Designing an antibody against a nuclear transport factor 2 family protein

The surface this antibody covers is a patchwork of helices, strands and loops, with hydrophobic side chains lying beside charged ones. It belongs to a nuclear transport factor 2 family protein from Actinomycetes. All structures and outcomes here are computed predictions, judged at the interface, and none is measured.

Target sequence: MCEGSGTVSVLDELVRMETEGWQALTTPSGADYYDEHLTANAMMAFPFGVMGREEAVESLRAGDPWASFEISEPQVVELTDDSAILVYRASAQREGAPAYTAVMTSVFVREDGRWLLAFHQQSPT

Starting antibody Fv: VH: EVKLEESGGGLVQPGGSMKLSCVASRFDSSGYSFNWVRQSPEKGLEWVAQIWRKSLNYATHYAESVKGRFTISRDDSKSSVYLQMNNLRAEDTGIYYCTGYGHQNWGQGTLVTVSA VL: DIVMTQAAPSVPVTPGESVSISCRSSKSLLSFFGEIDLYWFLQRPGQSPQLLIYRLNNRASGVPDRFSGSGSGTAFTLRISRVEAEDVGVYYCMQGLYRPHTFGAGTKLELK

A model of the two together, with the target as the first chain:
Amino acid sequence: MCEGSGTVSVLDELVRMETEGWQALTTPSGADYYDEHLTANAMMAFPFGVMGREEAVESLRAGDPWASFEISEPQVVELTDDSAILVYRASAQREGAPAYTAVMTSVFVREDGRWLLAFHQQSPT
Amino acid sequence: EVKLEESGGGLVQPGGSMKLSCVASRFDSSGYSFNWVRQSPEKGLEWVAQIWRKSLNYATHYAESVKGRFTISRDDSKSSVYLQMNNLRAEDTGIYYCTGYGHQNWGQGTLVTVSA
Amino acid sequence: DIVMTQAAPSVPVTPGESVSISCRSSKSLLSFFGEIDLYWFLQRPGQSPQLLIYRLNNRASGVPDRFSGSGSGTAFTLRISRVEAEDVGVYYCMQGLYRPHTFGAGTKLELK
């Protein structure tokens, strides 16, 4: 994907962003990370419901960190110069529980030179 | 399977102190987080305190009703979790359970009676 | 604090019948991860609570498949099919999303 030592693809950028997010979710700082990296109108969609930005950050601030995660098979759909969709598989574990696995869809937009998460959806497997 | 055993309960006067112990057997406890939960006829089941695992720097959290009076701690070399209870009140009376993360394992409980 | 409400203090049942126990939360229990952090426990006479269902609809290890959980973000149901004598006791719901973790007042399952 990189042709020179300084070249980074959109896929590589978004995988880095998503990985940083998951790393933050394994620490108490997950809420702070997403408070900085969600768009103002961000939305999360799950089998059990939909939540907006405020509810998402509040639930993270209250919740317990994950024990571990793994991201695999990332793919990107570039929509515009400032928007893209990242699709990947995730496996994550809570302390003492079987792994949760899902196909993840994250829509990123670039605002003021930064990628922010605008929409996230999970398809459990 | 994790086995939890509480001890240290008994009768104490208001204003007194008591330390509860919980021994976790059959695994390395350093990778696990623990809670204290108490049960009384008046208030039912009530979460009291939590201590996170070693990888989360043993962070602690408390119910508002016990903040400043109770201290949760652990010693992983002894596979033990503790609850130091100070300035005890009548409303602290109950059966105290040690639980694992997500409350999947419960000890048999230890009775604390705070009577005037 | 999140209030967990179990409106029925007791439910009579005949062995072999099915029963449902209800619980409501004062706030949605949907997490950032799409999980509903609602738990069910059984406390049999003289025993400590035992986890039955975690995160809405997952049975804990060793729990028979006649126990099932369901619900939405604020309204939850524990269903027990083909009730057995060993199922008598007090059933508690709990939310684990927000600290403090909070429990319902319990619903006692009694044989007729």

Antibody residues are marked heavy or light and numbered sequentially along each chain, without a standard antibody scheme. Unmarked residues belong to the target. Each step is compared with the working design, the best one so far.

Step 1. Q: Heavy W52 in CDR-H2 rests against the target's P28, D64 and P65, and light E35 in CDR-L1 forms a salt bridge with R94. What does heavy W52Y + light E35V do? A: It is predicted to impair binding severely and is dropped. The tyrosine hydrogen-bonds to D64 but leaves P28, while the valine trades the salt bridge for contact with Y100. Losing the charge pair may be costly, though either swap could be responsible.

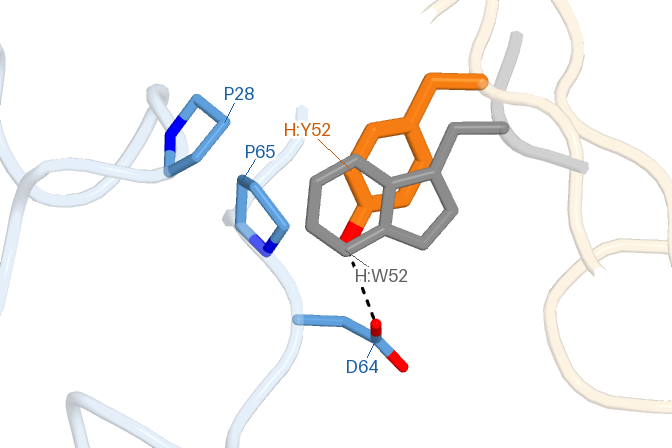
Heavy W52Y beside P28, D64 and P65, with the old side chain gray, the new one orange and target residues blue. Each close-up shows one of several predicted models, with close polar atoms joined by dashes; the discussion ignores those that don't recur across predictions.

Step 2. Q: In CDR-L1, light S28 grazes E55 and light I36 leans on F48. How does light S28V + light I36V fare? A: The pair is predicted to be tolerated, without gain, and is not kept. Light V28 finds no lasting partner, and light V36 still meets F48, suggesting that a smaller branched side chain suffices there.

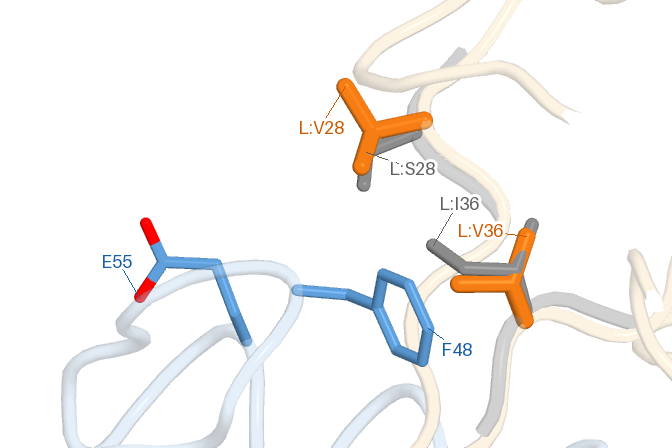
Light I36V and light S28V with target F48 and E55.

Step 3. Q: Framework residue light Y54 brushes P98, while light R99 in CDR-L3 hydrogen-bonds to the A62 backbone and pairs with D64. What follows from light Y54F + light R99W? A: Predicted binding is essentially unchanged, so the working design stays. The phenylalanine makes no steady contact. The tryptophan lies against A62, which may offset the lost polar bonds.

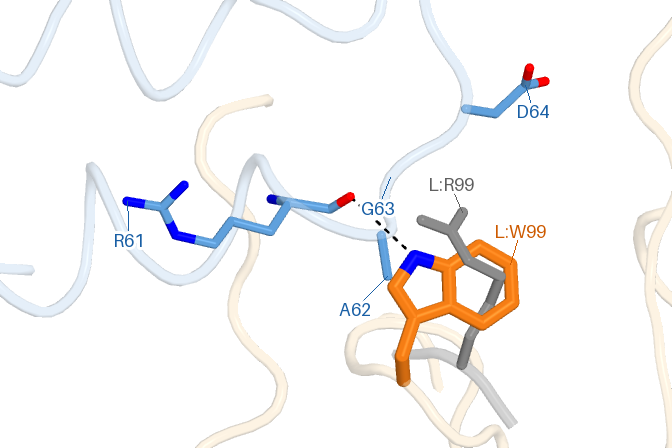
Light R99W with target R61, A62, G63 and D64.

Step 4. Q: Light S28 has only its glancing contact with E55. What about light S28N? A: The swap is predicted to be neutral and is left out. Like valine, asparagine makes no lasting target contact, so this position probably contributes little.

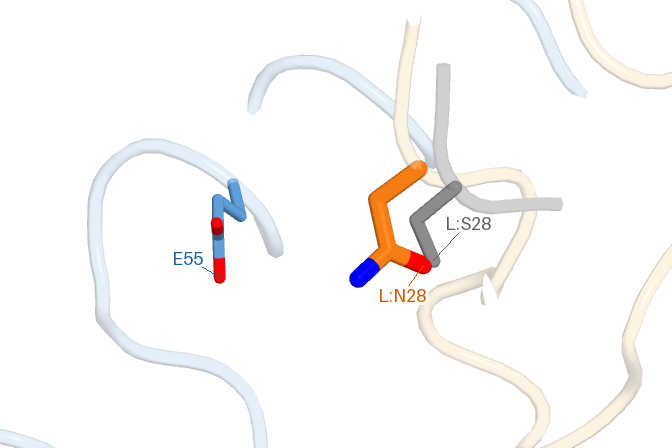
Light S28N with target E55.

Step 5. Q: Heavy Y101 in CDR-H3 lies against D64 and E95, and light S31 in CDR-L1 skims F46, M51 and S59. What comes of heavy Y101R + light S31D? A: The pair is predicted to improve binding and enters the working design. The arginine touches G96, and the aspartate forms a salt bridge with R94. Heavy Q50 gains a hydrogen bond to D64, and heavy Q104 one to the G96 backbone. These new polar links may explain the gain, but this step cannot divide the credit.

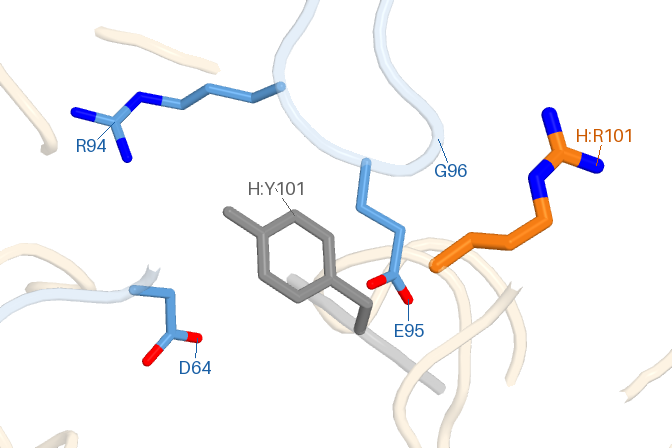
Heavy Y101R with target D64, R94, E95 and G96.

Step 6. Q: In CDR-L1, light F33 touches W22, L25 and W66, and light D37 pairs with R94. How does light F33Y + light D37S compare? A: It is predicted to be tolerated but no better, and is set aside. The tyrosine keeps L25 and W66 and reaches L60 and R94, while the serine loses the salt bridge. Either that bridge is dispensable or the ring's new contacts make up for it.

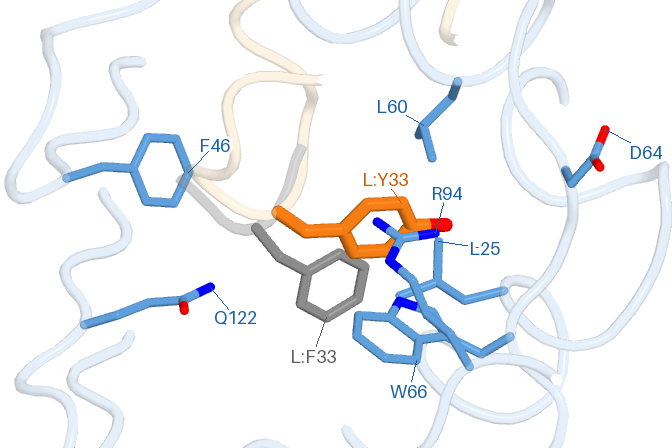
Light F33Y with target L25, L60, W66 and R94.

Step 7. Q: Heavy Y32 in CDR-H1 rests on E95, and light G34 in CDR-L1 sits just within reach of F46 and F48. What does heavy Y32K + light G34F bring? A: It is predicted to destabilize the complex and is discarded. The lysine hardly reaches E95, despite their opposite charges. The phenylalanine meets F46, P47, Q122 and P124, but heavy Q50 and heavy W52 lose their hold on D64. Added bulk may shift how the antibody sits.

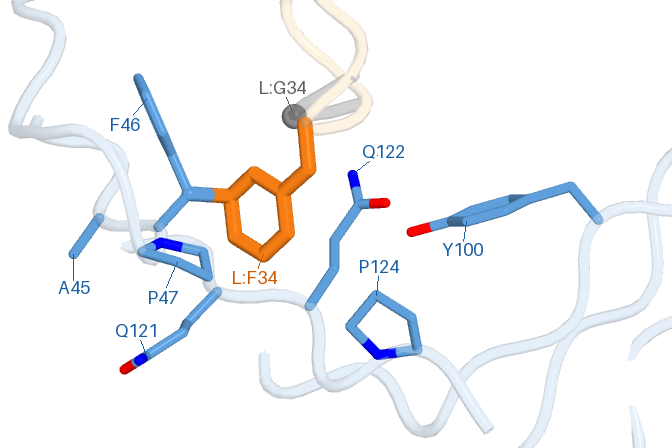
Light G34F with target F46, P47, Q122 and P124.

Step 8. Q: Heavy L56 in CDR-H2 lies against P65. What is the effect of heavy L56Q? A: It is predicted to impair binding, so leucine stays. Glutamine still touches P65, but heavy W52 leaves D64 and heavy R53 moves its backbone hydrogen bond from W66 to A67. Proline's nonpolar ring probably suits a hydrophobic partner better.

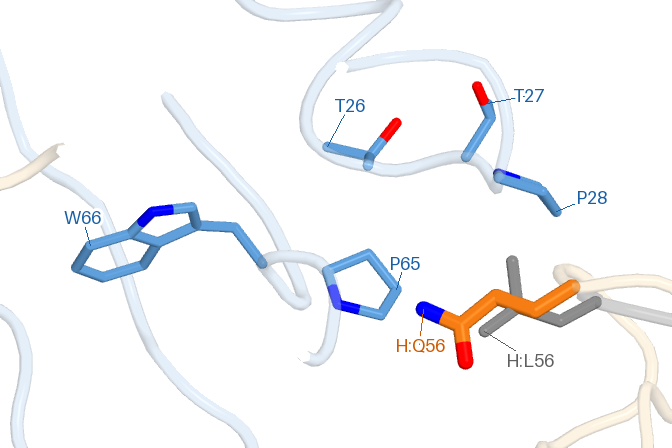
Heavy L56Q with target P28, P65 and W66.

Step 9. Q: Light G34 brushes F46 and F48, and light Y54 now rests on P98. How does light G34R + light Y54K turn out? A: The pair is predicted to be highly damaging and is dropped. The arginine reaches F46, P47 and P124 and hydrogen-bonds to the Q122 backbone, while the lysine stays on P98. Heavy Q50 and heavy W52 again lose D64, hinting that gains here come at a cost elsewhere.

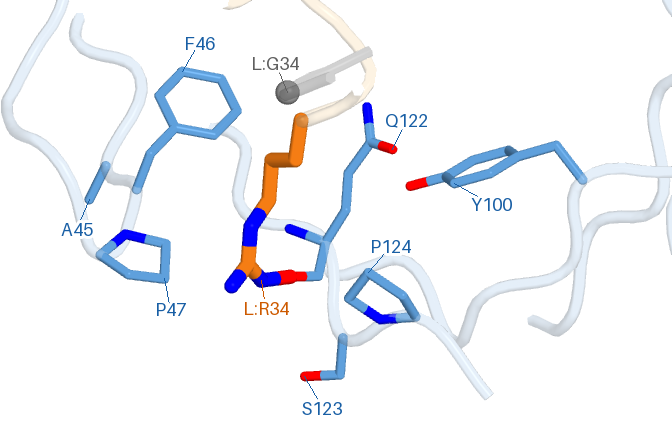
Light G34R with target F46, P47, Q122 and P124.

Step 10. Q: Light R99 hydrogen-bonds to the backbone of A62 and G63 and pairs with D64. What happens with light R99K? A: This swap is predicted to stabilize the complex and is carried forward. Lysine keeps only the salt bridge, but light F32 regains a backbone hydrogen bond to S59 and light F33 returns to L60, both lost in step 5. The slimmer side chain may let CDR-L1 settle against that helix.

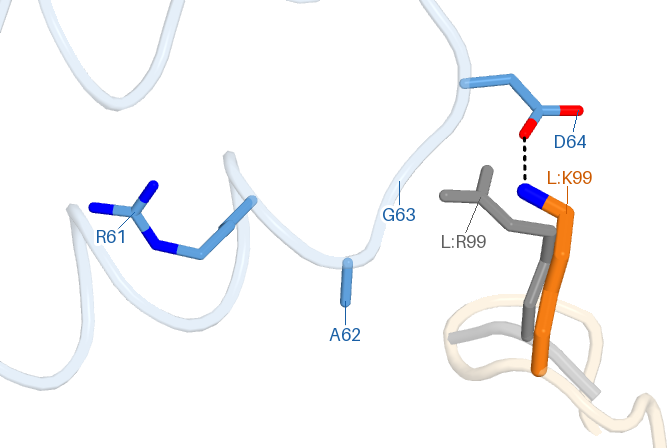
Light R99K with target A62, G63 and D64.

Step 11. Q: Light G34 still has only faint contact with F46 and F48. What does light G34E do alone? A: It is predicted to be damaging, and glycine is retained. The glutamate lies against F46 and P47, while light L30 loses G49 and light F32 loses L25. A side chain here seems to disturb the loop's hydrophobic contacts.

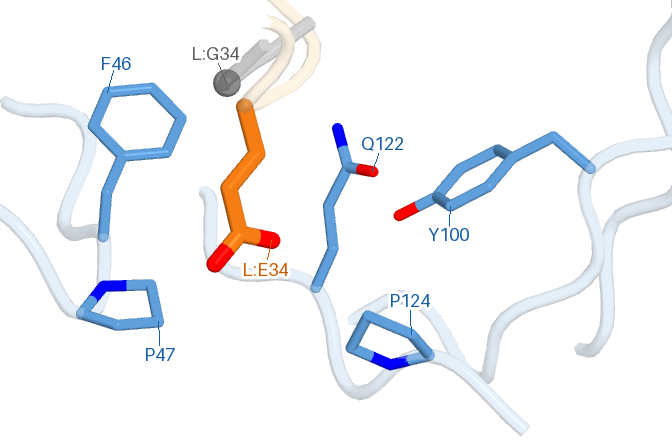
Light G34E with target F46 and P47.

Step 12. Q: Light K99 forms a salt bridge with D64. How does light K99W fare? A: It is predicted to impair binding, so lysine remains. Tryptophan touches A62, but the salt bridge goes, as does heavy Q50's bond to D64. This fits step 3, where a design with tryptophan only matched one with arginine, which lysine has since surpassed.

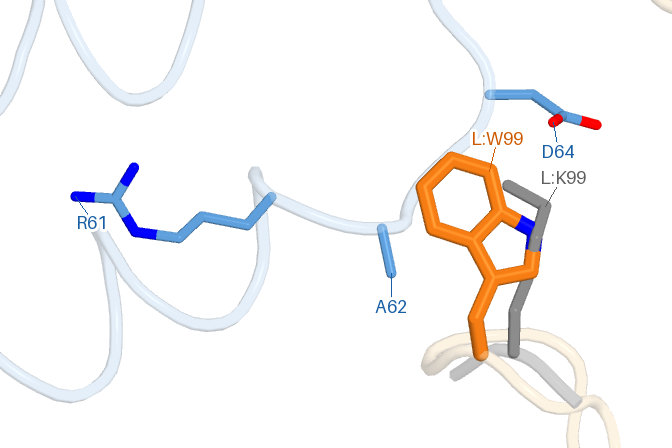
Light K99W with target R61, A62 and D64.

Step 13. Q: Heavy R53 in CDR-H2 bonds to the W66 backbone, touches A67 and pairs with E95, while light F33 lies against L25, L60 and W66. What results from heavy R53H + light F33K? A: The pair is predicted to destabilize the complex greatly and is discarded. Histidine scarcely reaches E95, and lysine keeps only W66. Losing a salt bridge and placing a charge near hydrophobic residues could each hurt.

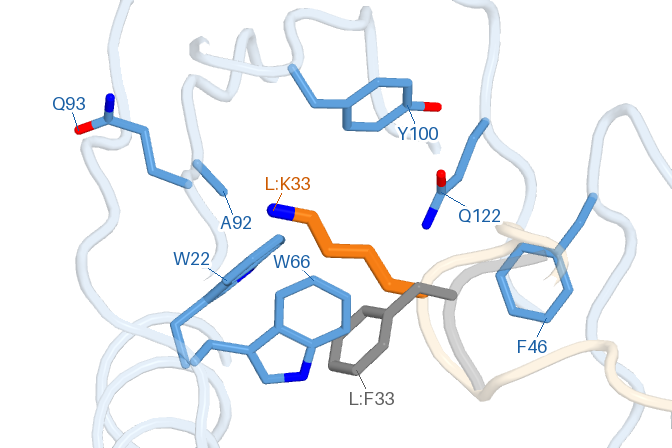
Light F33K with target W22, F46, W66 and Y100.

Step 14. Q: Light F32 nestles among the target's L25, Y34, M44, A56 and L60 and bonds to S59 through its backbone, while light G34 skims F46 and F48. What about light F32L + light G34D? A: A large loss of binding is predicted, and neither swap is kept. Of those partners, leucine retains only M44 and L60, and its backbone bonds to Q122 instead. The aspartate just grazes Q122. Leucine probably underfills the pocket, though replacing glycine may also contribute.

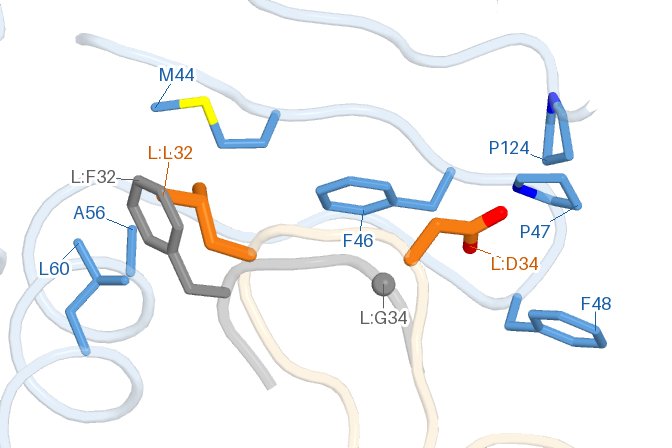
Light F32L and light G34D with target M44, F46, A56 and L60.

Step 15. Q: Heavy W52 touches P28, D64 and P65, and light D31 pairs with R94. What does heavy W52F + light D31S do? A: The pair is predicted to be advantageous and joins the working design. Phenylalanine keeps only D64, and the restored serine gives up the salt bridge. Light F32, however, gains M51, and light F33 gains G63 and P65. A closer CDR-L1 fit may outweigh the losses, though neither swap is tested alone.

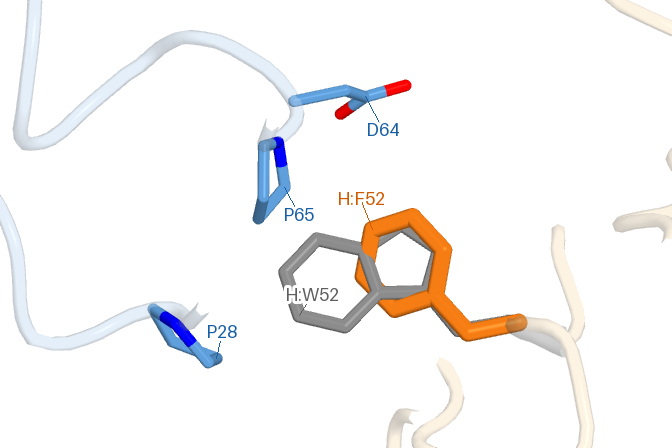
Heavy W52F with target P28, D64 and P65.

Step 16. Q: Light S28 grazes E55, and light G34 brushes F46, F48 and Q122. How does light S28A + light G34T compare? A: It is predicted to impair binding sharply and is dropped. Alanine has no steady contact, and threonine meets Y100. Light F32 and light F33 shift, losing M51, L60 and G63. Since earlier swaps at light S28 were tolerated, losing glycine is the likelier cause.

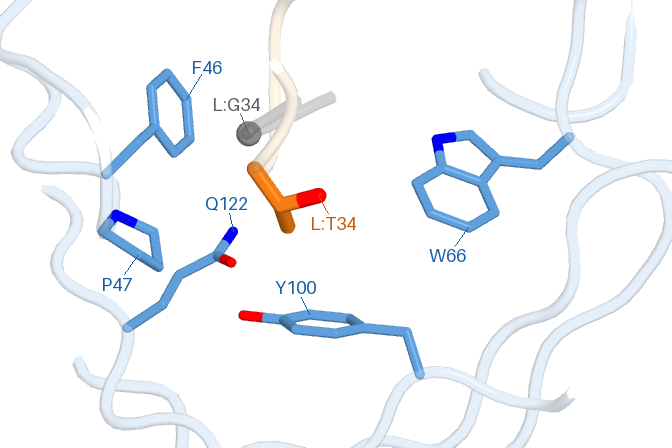
Light G34T with target F46, P47, W66 and Y100.

Step 17. Q: Heavy R101 now makes only faint contact with E95 and G96. What follows from heavy R101Y? A: The return to tyrosine is predicted to be highly damaging, so arginine stays. Tyrosine touches D64 and E95 and hydrogen-bonds to D64, but heavy Q50 loses that partner and CDR-L1 loses M51 and L60. Direct contacts do not explain arginine's advantage. It may complement the acidic surroundings while leaving D64 open to heavy Q50.

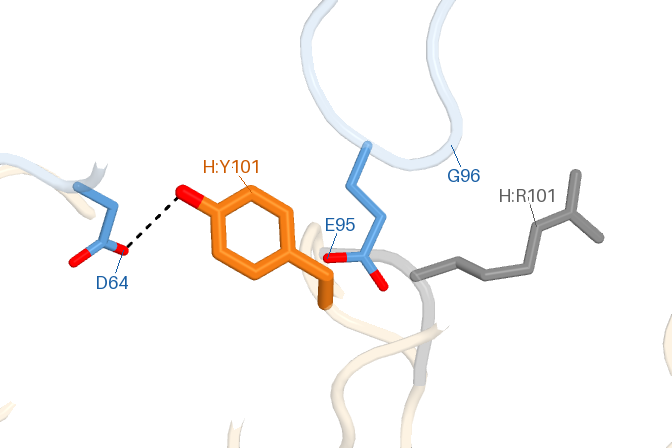
Heavy R101Y with target D64, E95 and G96.

The best design carries heavy W52F + heavy Y101R + light R99K, with light S31 back as it began. It is predicted to bind far better than the starting antibody, and its modelled interface is confident.

Final sequence: VH: EVKLEESGGGLVQPGGSMKLSCVASRFDSSGYSFNWVRQSPEKGLEWVAQIFRKSLNYATHYAESVKGRFTISRDDSKSSVYLQMNNLRAEDTGIYYCTGRGHQNWGQGTLVTVSA VL: DIVMTQAAPSVPVTPGESVSISCRSSKSLLSFFGEIDLYWFLQRPGQSPQLLIYRLNNRASGVPDRFSGSGSGTAFTLRISRVEAEDVGVYYCMQGLYKPHTFGAGTKLELK

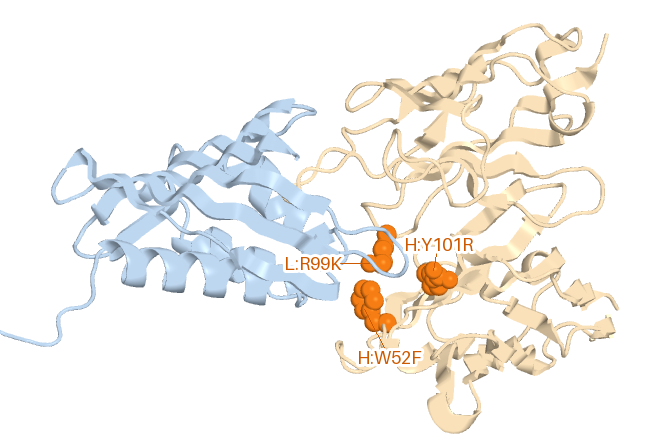
The final complex, with the target pale blue, the antibody pale orange and side chains that differ from the start as orange spheres.

What does this target want? The predictions favor aromatic rings on its hydrophobic patch: light F32 among L25, Y34, M44, M51, A56 and L60, and light F33, or perhaps tyrosine, against L25, L60 and W66. Nonpolar side chains support them, with light L30 on F46 and M51, light I36 on F48 and heavy L56 on P65.

Around the acidic D64 and E95, the predictions favor positive charges and hydrogen-bond donors. Light K99 and heavy Q50 engage D64, with heavy F52 alongside. Heavy R53, heavy S33 and heavy Y32 hold E95, with heavy R101 nearby. Light E35 supplies an opposite charge for R94, while light S28 appears to have room to vary.

The predictions argue against tyrosine in place of heavy R101, tryptophan for light K99 and glutamine for heavy L56. Designs that shrink light F32 or put a charge at light F33 also fare poorly, though only paired swaps test them. Most consistently, they favor keeping light G34: every design that replaces it is predicted to bind less well, even when the new side chain adds contacts.